Substitutions at the interface of a nanobody and a putative signal transducing protein

The target is a putative signal transducing protein from Oligoflexus sp., or possibly one domain of it: MNANIKKWVLLTSFSDRLQADLAACAIRGSGIRVELKSDDAGGLYPPLTVAYGVELYVPEEQLDHAKELLQGISDA

The starting binder is a nanobody, numbered sequentially along its chain: EVQLVESGGGLVQAGGSLRLSCAASGSLFNILAMGWYRQAPGKQRVVVASIASGGVIDYSNSVKGRFTISRDNAKNTVYLQMNSLKPEDTAVYYCWLIKINLPFYWGQGTQVTVSS

Folding the sequences together gives this model.
Amino acid sequence: MNANIKKWVLLTSFSDRLQADLAACAIRGSGIRVELKSDDAGGLYPPLTVAYGVELYVPEEQLDHAKELLQGISDA
Amino acid sequence: EVQLVESGGGLVQAGGSLRLSCAASGSLFNILAMGWYRQAPGKQRVVVASIASGGVIDYSNSVKGRFTISRDNAKNTVYLQMNSLKPEDTAVYYCWLIKINLPFYWGQGTQVTVSS
Repeated sequence: MNANIKKWVLLTSFSDRLQADLAACAIRGSGIRVELKSDDAGGLYPPLTVAYGVELYVPEEQLDHAKELLQGISDA
Repeated sequence: EVQLVESGGGLVQAGGSLRLSCAASGSLFNILAMGWYRQAPGKQRVVVASIASGGVIDYSNSVKGRFTISRDNAKNTVYLQMNSLKPEDTAVYYCWLIKINLPFYWGQGTQVTVSS
């Protein structure tokens, strides 16, 4: 049931899939829903995004909470 | 600064068990999550298990039901109990830790080799 999701918004992206997966684990552990986009638009494109990066999306209403967790996200 | 030291890896026959440990030291406040990832030769690094500071646990589908992650907060140590091991579990296993503001930390890894 998508009871309260009006809009998914981009939170951040990582060029390293592992870092995206780890960040998603941490964000979900704080009660924030996260969807990762590593394959384009319903699978119409090749899954080359695994090689180029992963985007993290959160519900619009949780964006501010998610940003607090990501304060100071570095490329390290 | 955080340091993570993995131990407990080794050689084991298929169907066997191993317990990995990860001791964390340094600045250990504001931890959001800890966990394990692994990398087999020629394969991508994949998350195996995670445990958030609030207790939420997640596993990859390939290990669900066979592996158990746990944390001992008094020792700042995370464990990975690996049961019913298969040759495809052969990999270097790395402990990882993420803090608020999401700085990432990981150790040097411990080799797990499962013979058929």

All structures and binding outcomes here come from computation, not measurement.

Ile100Leu, in the binder's CDR3, ranks worse than the starting design, which serves as the baseline. The isoleucine grazes target Leu69, whereas the leucine brushes Gly72 and Ile73 in the loop beyond. Moving the side chain's branch point trades one marginal contact for others, which does little to explain the decline.

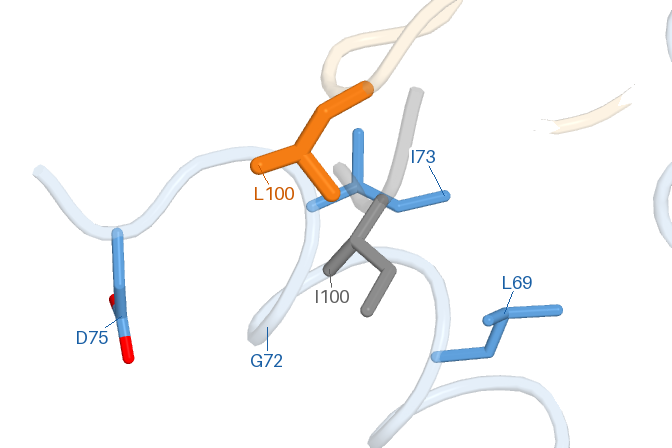
Ile100Leu is shown near target Leu69, Gly72 and Ile73, with the old side chain gray, the new one orange and target residues blue. Dashes in these pictures mark polar contacts in a single prediction; the text follows the consensus of the predictions, so the two can differ.

Leu32Glu/Ser50Ala/Asn101Leu/Leu102His is expected to reduce affinity sharply. In the baseline, binder Leu32 and Ser50 rest against target Ala26 and Cys25, Asn101 makes a backbone-to-backbone hydrogen bond with Leu69, and Leu102 meets Leu70. The mutant cannot be placed reliably. Putting polar groups in place of two contacting leucines is a plausible cause, but the four effects cannot be separated.

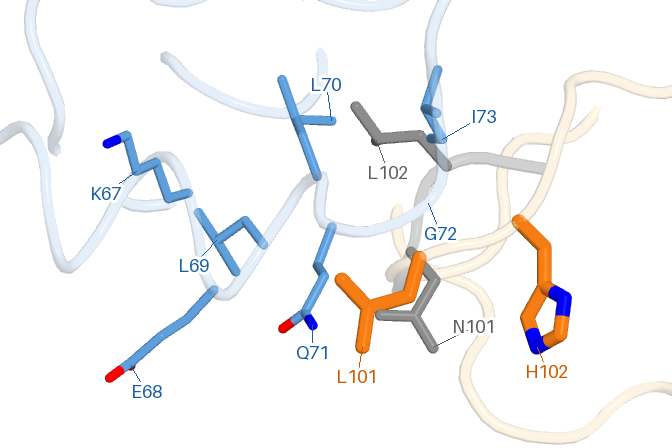
Asn101Leu and Leu102His are shown beside the target stretch from Lys67 to Ile73.

Leu32Pro/Phe104Thr ranks far below the baseline. Binder Phe104, in CDR3, normally lies against target Phe14, Gln19 and Leu22, a surface that a small, polar threonine could hardly cover. Proline may also distort CDR1 where it meets Ala26. The modelled binding position is uncertain, and either substitution could be responsible.

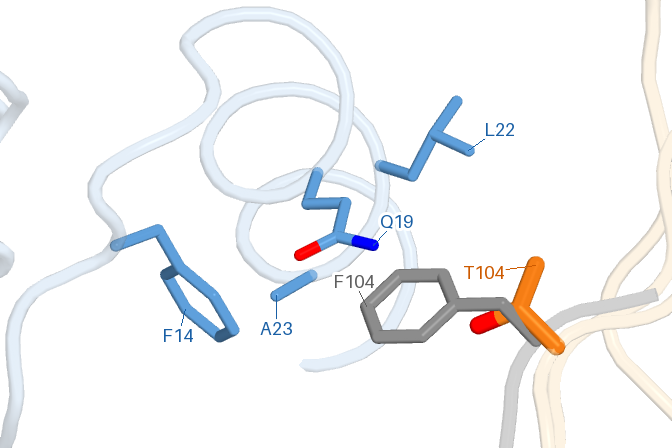
Phe104Thr is shown near target Phe14, Gln19, Leu22 and Ala23, with the mutant laid onto the baseline pose.

Leu32Asn on its own is expected to reduce affinity. Asparagine is close to leucine in size, but its amide needs hydrogen-bonding partners that the methyl group of target Ala26 cannot supply. This suggests that the CDR1 position benefits from a nonpolar side chain, although no dependable structure of the mutant complex emerges.

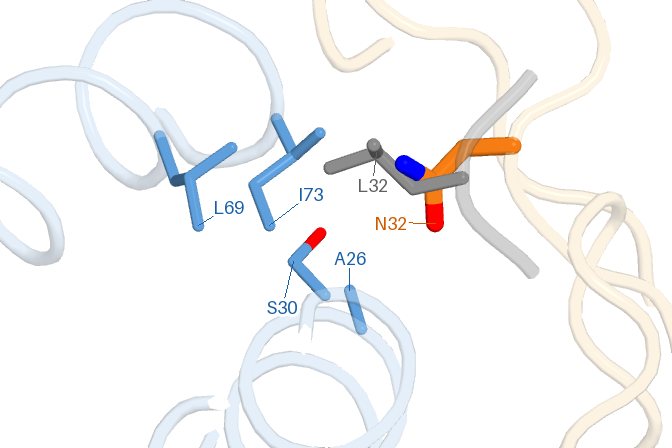
Leu32Asn is shown with target Ala26, Ser30, Leu69 and Ile73.

The mutant Leu32Val/Ile100Val/Asn101Trp/Leu102Ile also ranks worse. The valines shorten binder side chains facing target Ala26 and Leu69, isoleucine reshapes the one facing Leu70, and tryptophan adds bulk beside Gln71 and Gly72. The new contacts are unresolved and no single cause stands out, but nonpolar character alone appears insufficient.

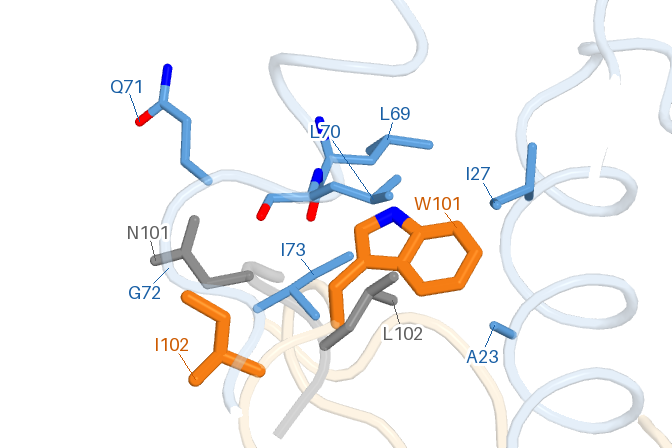
Asn101Trp and Leu102Ile are shown near target Ala23, Ile27 and Leu69 through Ile73, with the mutant laid onto the baseline pose.

Trp96Tyr lowers the design's ranking. The binder's tryptophan, at the base of CDR3, spans Leu22 and Cys25 on neighbouring turns of a target helix. Tyrosine keeps Leu22 but loses Cys25, while framework Val47 picks up a contact with Leu22. The broader indole ring seems the better cover for this patch.

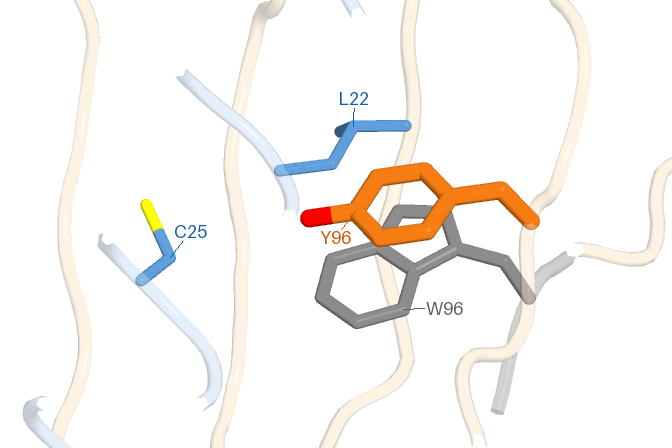
Trp96Tyr is shown with target Leu22 and Cys25.

With Ala52Ile/Ile98Phe, affinity is expected to fall steeply. Binder Ala52, in CDR2, sits against target Gly29, and Ile98, in CDR3, against Leu22 and Ala26. Glycine and alanine let a partner approach a helix closely, so larger side chains here may hold the proteins apart. That remains an inference, because the mutant's placement is unreliable.

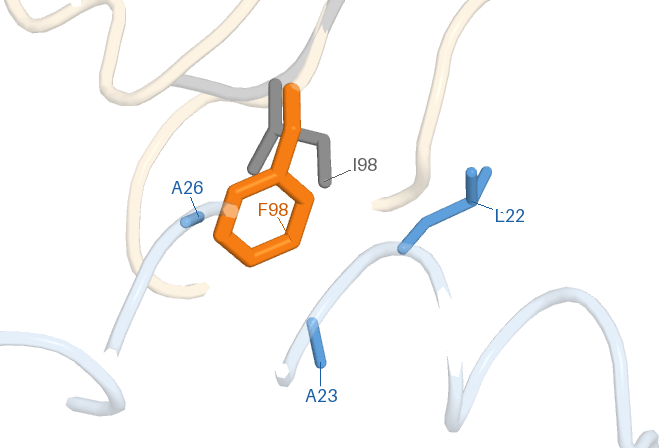
Ile98Phe is shown near target Leu22, Ala23 and Ala26, with the mutant laid onto the baseline pose.

Ile98Leu ranks worse than the baseline. Isoleucine fits firmly against target Leu22 and Ala26, while leucine only skims these residues and Ala23. The two isomers have the same volume, which points to shape: branching at the beta carbon, next to the backbone, may suit this site.

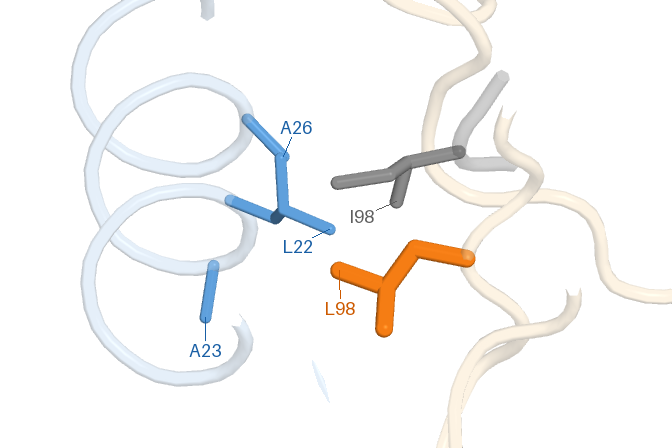
Ile98Leu is shown with target Leu22, Ala23 and Ala26.

Val56Ile/Ile98Phe/Ile100Leu/Asn101Gly is expected to reduce affinity. The substitutions enlarge binder side chains facing target Gly29 and Ala26, reshape the one near Leu69, and remove the one lying along Gln71 and Gly72. Crowding by Phe98 is again possible, but the model settles on no clear arrangement, and none of the four can be singled out.

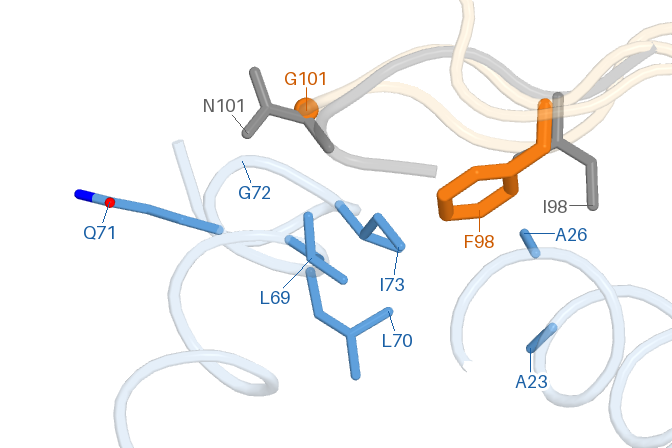
Asn101Gly and Ile98Phe are shown with target Ala23, Ala26 and Leu69 through Ile73.

Ile98Val is expected to enhance affinity, and this mutant becomes the baseline. Valine keeps the beta branch and the contacts with target Leu22 and Ala26 while shedding one carbon. Elsewhere, binder Phe104 gains Ala23 and Val47 loses Asp21. A compact, branched residue may let CDR3 settle closer to the helix, consistent with the poorer results for leucine and the phenylalanine-containing mutants.

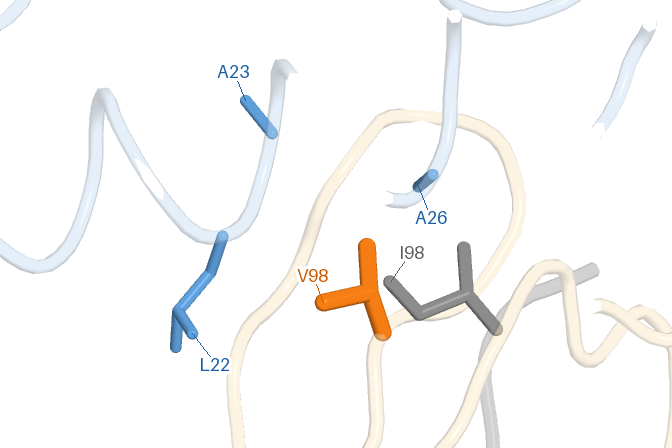
Ile98Val is shown with target Leu22, Ala23 and Ala26.

Val56Ile/Phe104Leu ranks below this new baseline. Either residue at binder position 56, in CDR2, makes only glancing contact with target Gly29. Leu104 retains Gln19 and Leu22 but gives up Phe14 and Ala23. Loss of the aromatic ring's reach is the likelier explanation, though it is not tested alone.

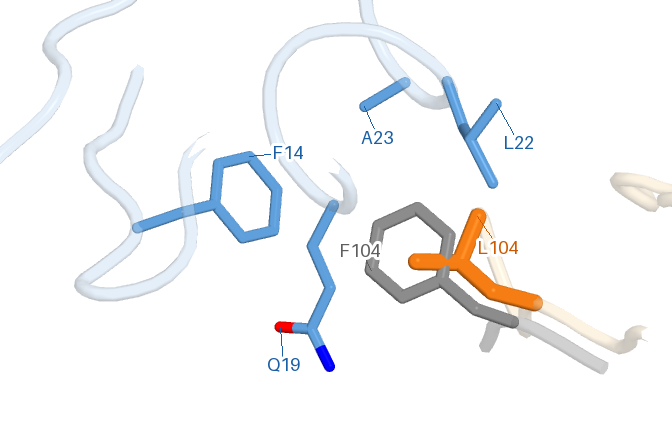
Phe104Leu is shown with target Phe14, Gln19, Leu22 and Ala23.

Ile100Leu/Asn101Ser ranks better, and both substitutions are carried forward. Leu100 lies against target Leu69, as isoleucine does in the Val98 baseline. Ser101 preserves the backbone hydrogen bond with Leu69 and, in place of asparagine's contact with Leu70, adds a hydrogen bond to the Gly72 backbone. That bond may help secure the loop. Since Ile100Leu alone ranks worse in the starting design, its effect may depend on its neighbours, or the serine may outweigh it.

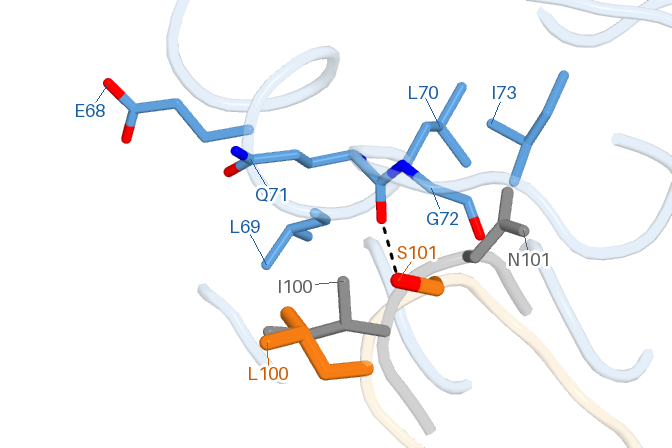
Asn101Ser and Ile100Leu are shown beside the target stretch from Glu68 to Ile73.

Ala33Leu is expected to reduce affinity greatly. The binder's alanine, in CDR1, meets target Ala26 directly, and two such short side chains imply a narrow gap. Leucine probably does not fit, though the mutant's orientation is too uncertain to demonstrate a clash.

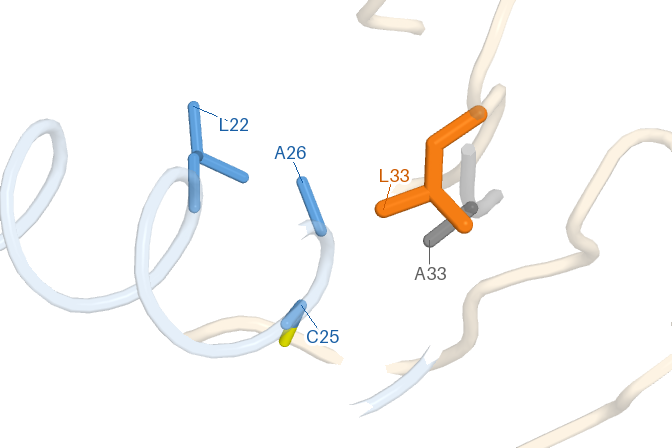
Ala33Leu is shown with target Leu22, Cys25 and Ala26.

Ile57Thr leaves the ranking essentially unchanged and is not retained. Neither side chain at this CDR2 position makes a consistent contact with the target, so the change in polarity presumably has little bearing on the interface.

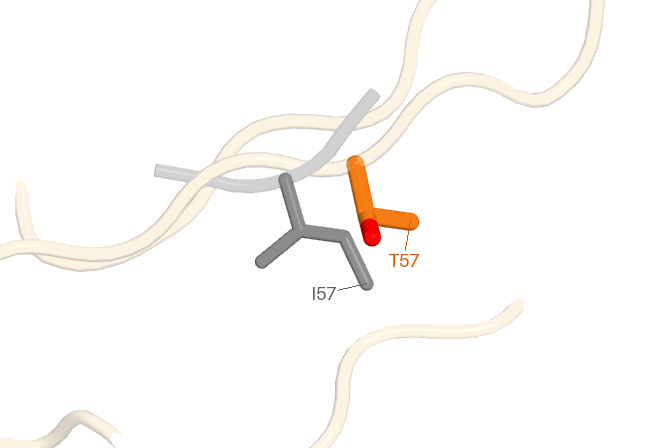
Ile57Thr is shown, with no target residue close enough to be drawn.

Trp96Glu ranks far worse. It removes the binder's ring from target Leu22 and Cys25 and introduces a carboxylate, which is costly to shield from water on a nonpolar surface. No trustworthy binding geometry results. As with tyrosine, lost coverage probably matters, here compounded by charge.

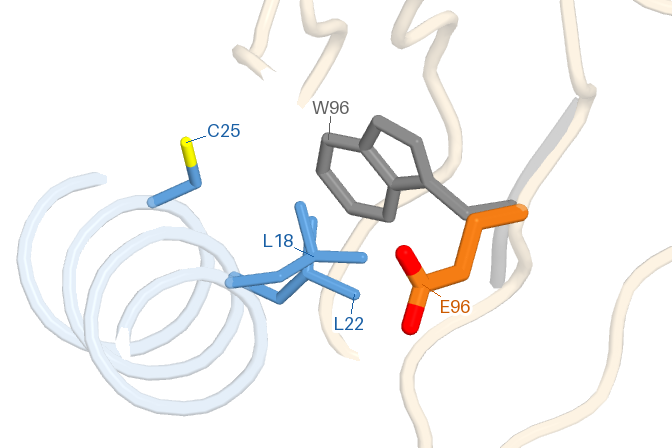
Trp96Glu is shown near target Leu18, Leu22 and Cys25, with the mutant laid onto the baseline pose.

A large drop in affinity is expected for Ser101Thr/Phe104Arg. Threonine adds a methyl group where the binder hydrogen-bonds to target Leu69 and Gly72. Arginine puts a flexible, charged chain in place of the ring that covers Phe14, Gln19, Leu22 and Ala23. The latter seems more disruptive, but the pair is tested together and its contacts cannot be established.

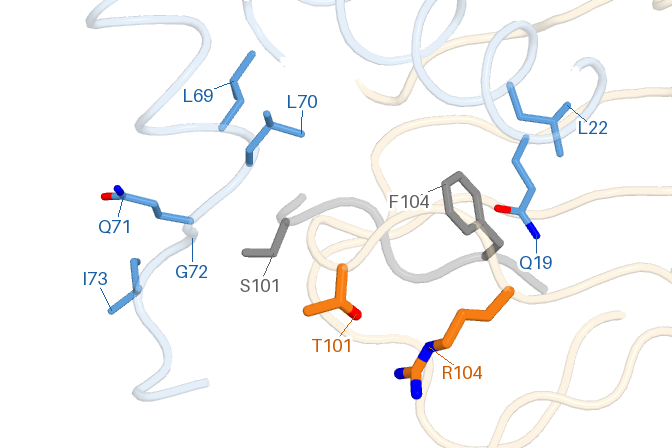
Phe104Arg and Ser101Thr are shown with target Gln19, Leu22 and Leu69 through Ile73.

Ser53Pro/Ser101Gly/Leu102Phe/Pro103Ile is expected to enhance affinity, and all four substitutions enter the baseline. Where binder Leu102 meets only target Leu70, Phe102 reaches Phe14, Ala23, Ile27, Leu69 and Leu70, a nonpolar patch formed by a strand and two helices. Gly101 gives up the hydrogen bond to Gly72 but keeps the backbone bond with Leu69. Positions 53 and 103 have no lasting target contact before or after, although moving prolines can reshape loops.

Elsewhere, binder Leu32 gains target Leu69, Val56 closes on Gly29, and Leu100 gains Ile73. The phenylalanine's wider burial is an attractive explanation for the improvement, but no mutant isolates it.

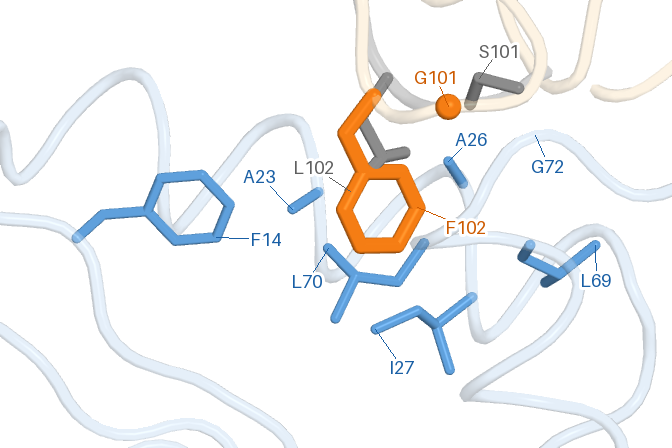
Leu102Phe and Ser101Gly are shown with target Phe14, Ala23, Ala26, Ile27, Leu69, Leu70 and Gly72.

Ser50Leu/Trp96Gly ranks worse. Binder Leu50, in CDR2, extends beyond the serine's partner, target Cys25, to Asp21 and Leu22, perhaps partly filling the space left by tryptophan. Gly96 scarcely reaches Leu22. Binder Tyr37 gains a hydrogen bond to the Leu18 backbone, Val47 regains Asp21, and Ala52 shifts from Gly29 to Cys25. However, Arg45 loses its salt bridge with Asp16 and Leu32 loses Leu69, so the rearrangement appears to cost more than it recovers.

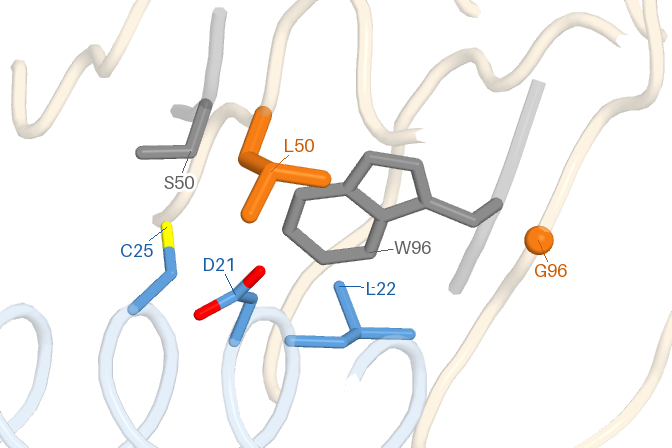
Ser50Leu and Trp96Gly are shown with target Asp21, Leu22 and Cys25.

Leu32Tyr/Ala52Leu is expected to reduce affinity substantially. Binder Tyr32 keeps target Ala26 and Leu69 and adds hydrogen bonds to Ser30 and the Ala26 backbone, while Leu52 touches Cys25 as well as Gly29. Pro53 gains Gly29 and Trp106 gains Leu18, but Ser50 and Trp96 both lose Cys25, and Val56 loses Gly29. The larger side chains may lever neighbouring residues off the helix, outweighing their own new contacts.

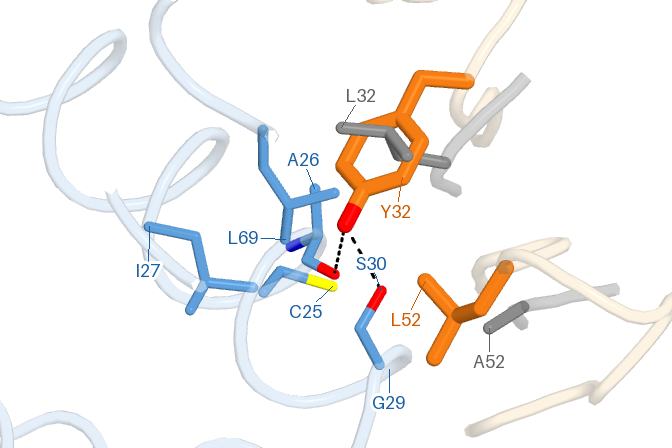
Leu32Tyr and Ala52Leu are shown with target Cys25, Ala26, Ile27, Gly29, Ser30 and Leu69.

The best design overall carries Ser53Pro/Ile98Val/Ile100Leu/Asn101Gly/Leu102Phe/Pro103Ile. It ranks far better than the start, and its interface is predicted with confidence: EVQLVESGGGLVQAGGSLRLSCAASGSLFNILAMGWYRQAPGKQRVVVASIAPGGVIDYSNSVKGRFTISRDNAKNTVYLQMNSLKPEDTAVYYCWLVKLGFIFYWGQGTQVTVSS

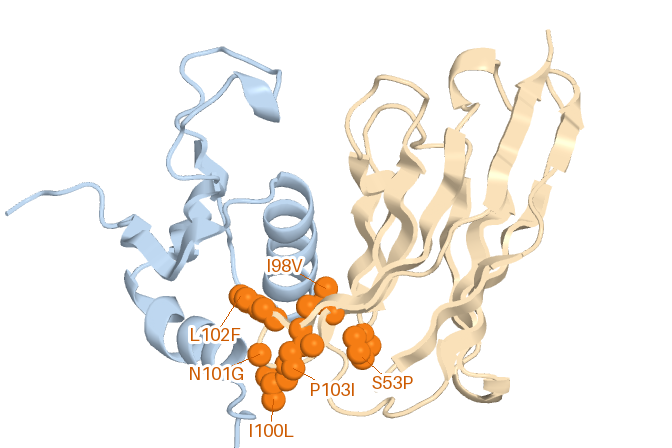
The final complex is shown with the target pale blue, the binder pale orange and the side chains that differ from the start as orange spheres.

The predictions favor a closely fitted, largely nonpolar surface along the target helix from Leu18 to Ser30. Binder Trp96 supplies a broad ring over Leu22 and Cys25, and compact, beta-branched Val98 fits against Leu22 and Ala26. Where the helix presents Ala26 and Gly29, the favored residues are alanine at binder positions 33 and 52 and leucine at 32, with Ser50 and Val56 alongside. At the other end, framework Tyr37 and Arg45 meet Leu18, and Arg45 pairs with Asp16.

In the rest of CDR3, the predictions favor aromatic rings at 102 and 104, converging on target Phe14 and Ala23, with Phe102 extending to Ile27, Leu69 and Leu70. A small residue at 101 accompanies the backbone bond to Leu69, and Leu100 lies along Leu69 and the following loop. The support for 100 to 102 comes from combined substitutions. The predictions argue against extra bulk at 33, 52 or 98, smaller side chains at 96 or 104, and polar or charged replacements at 32, 96 or 104, even where a substitution brings new contacts of its own.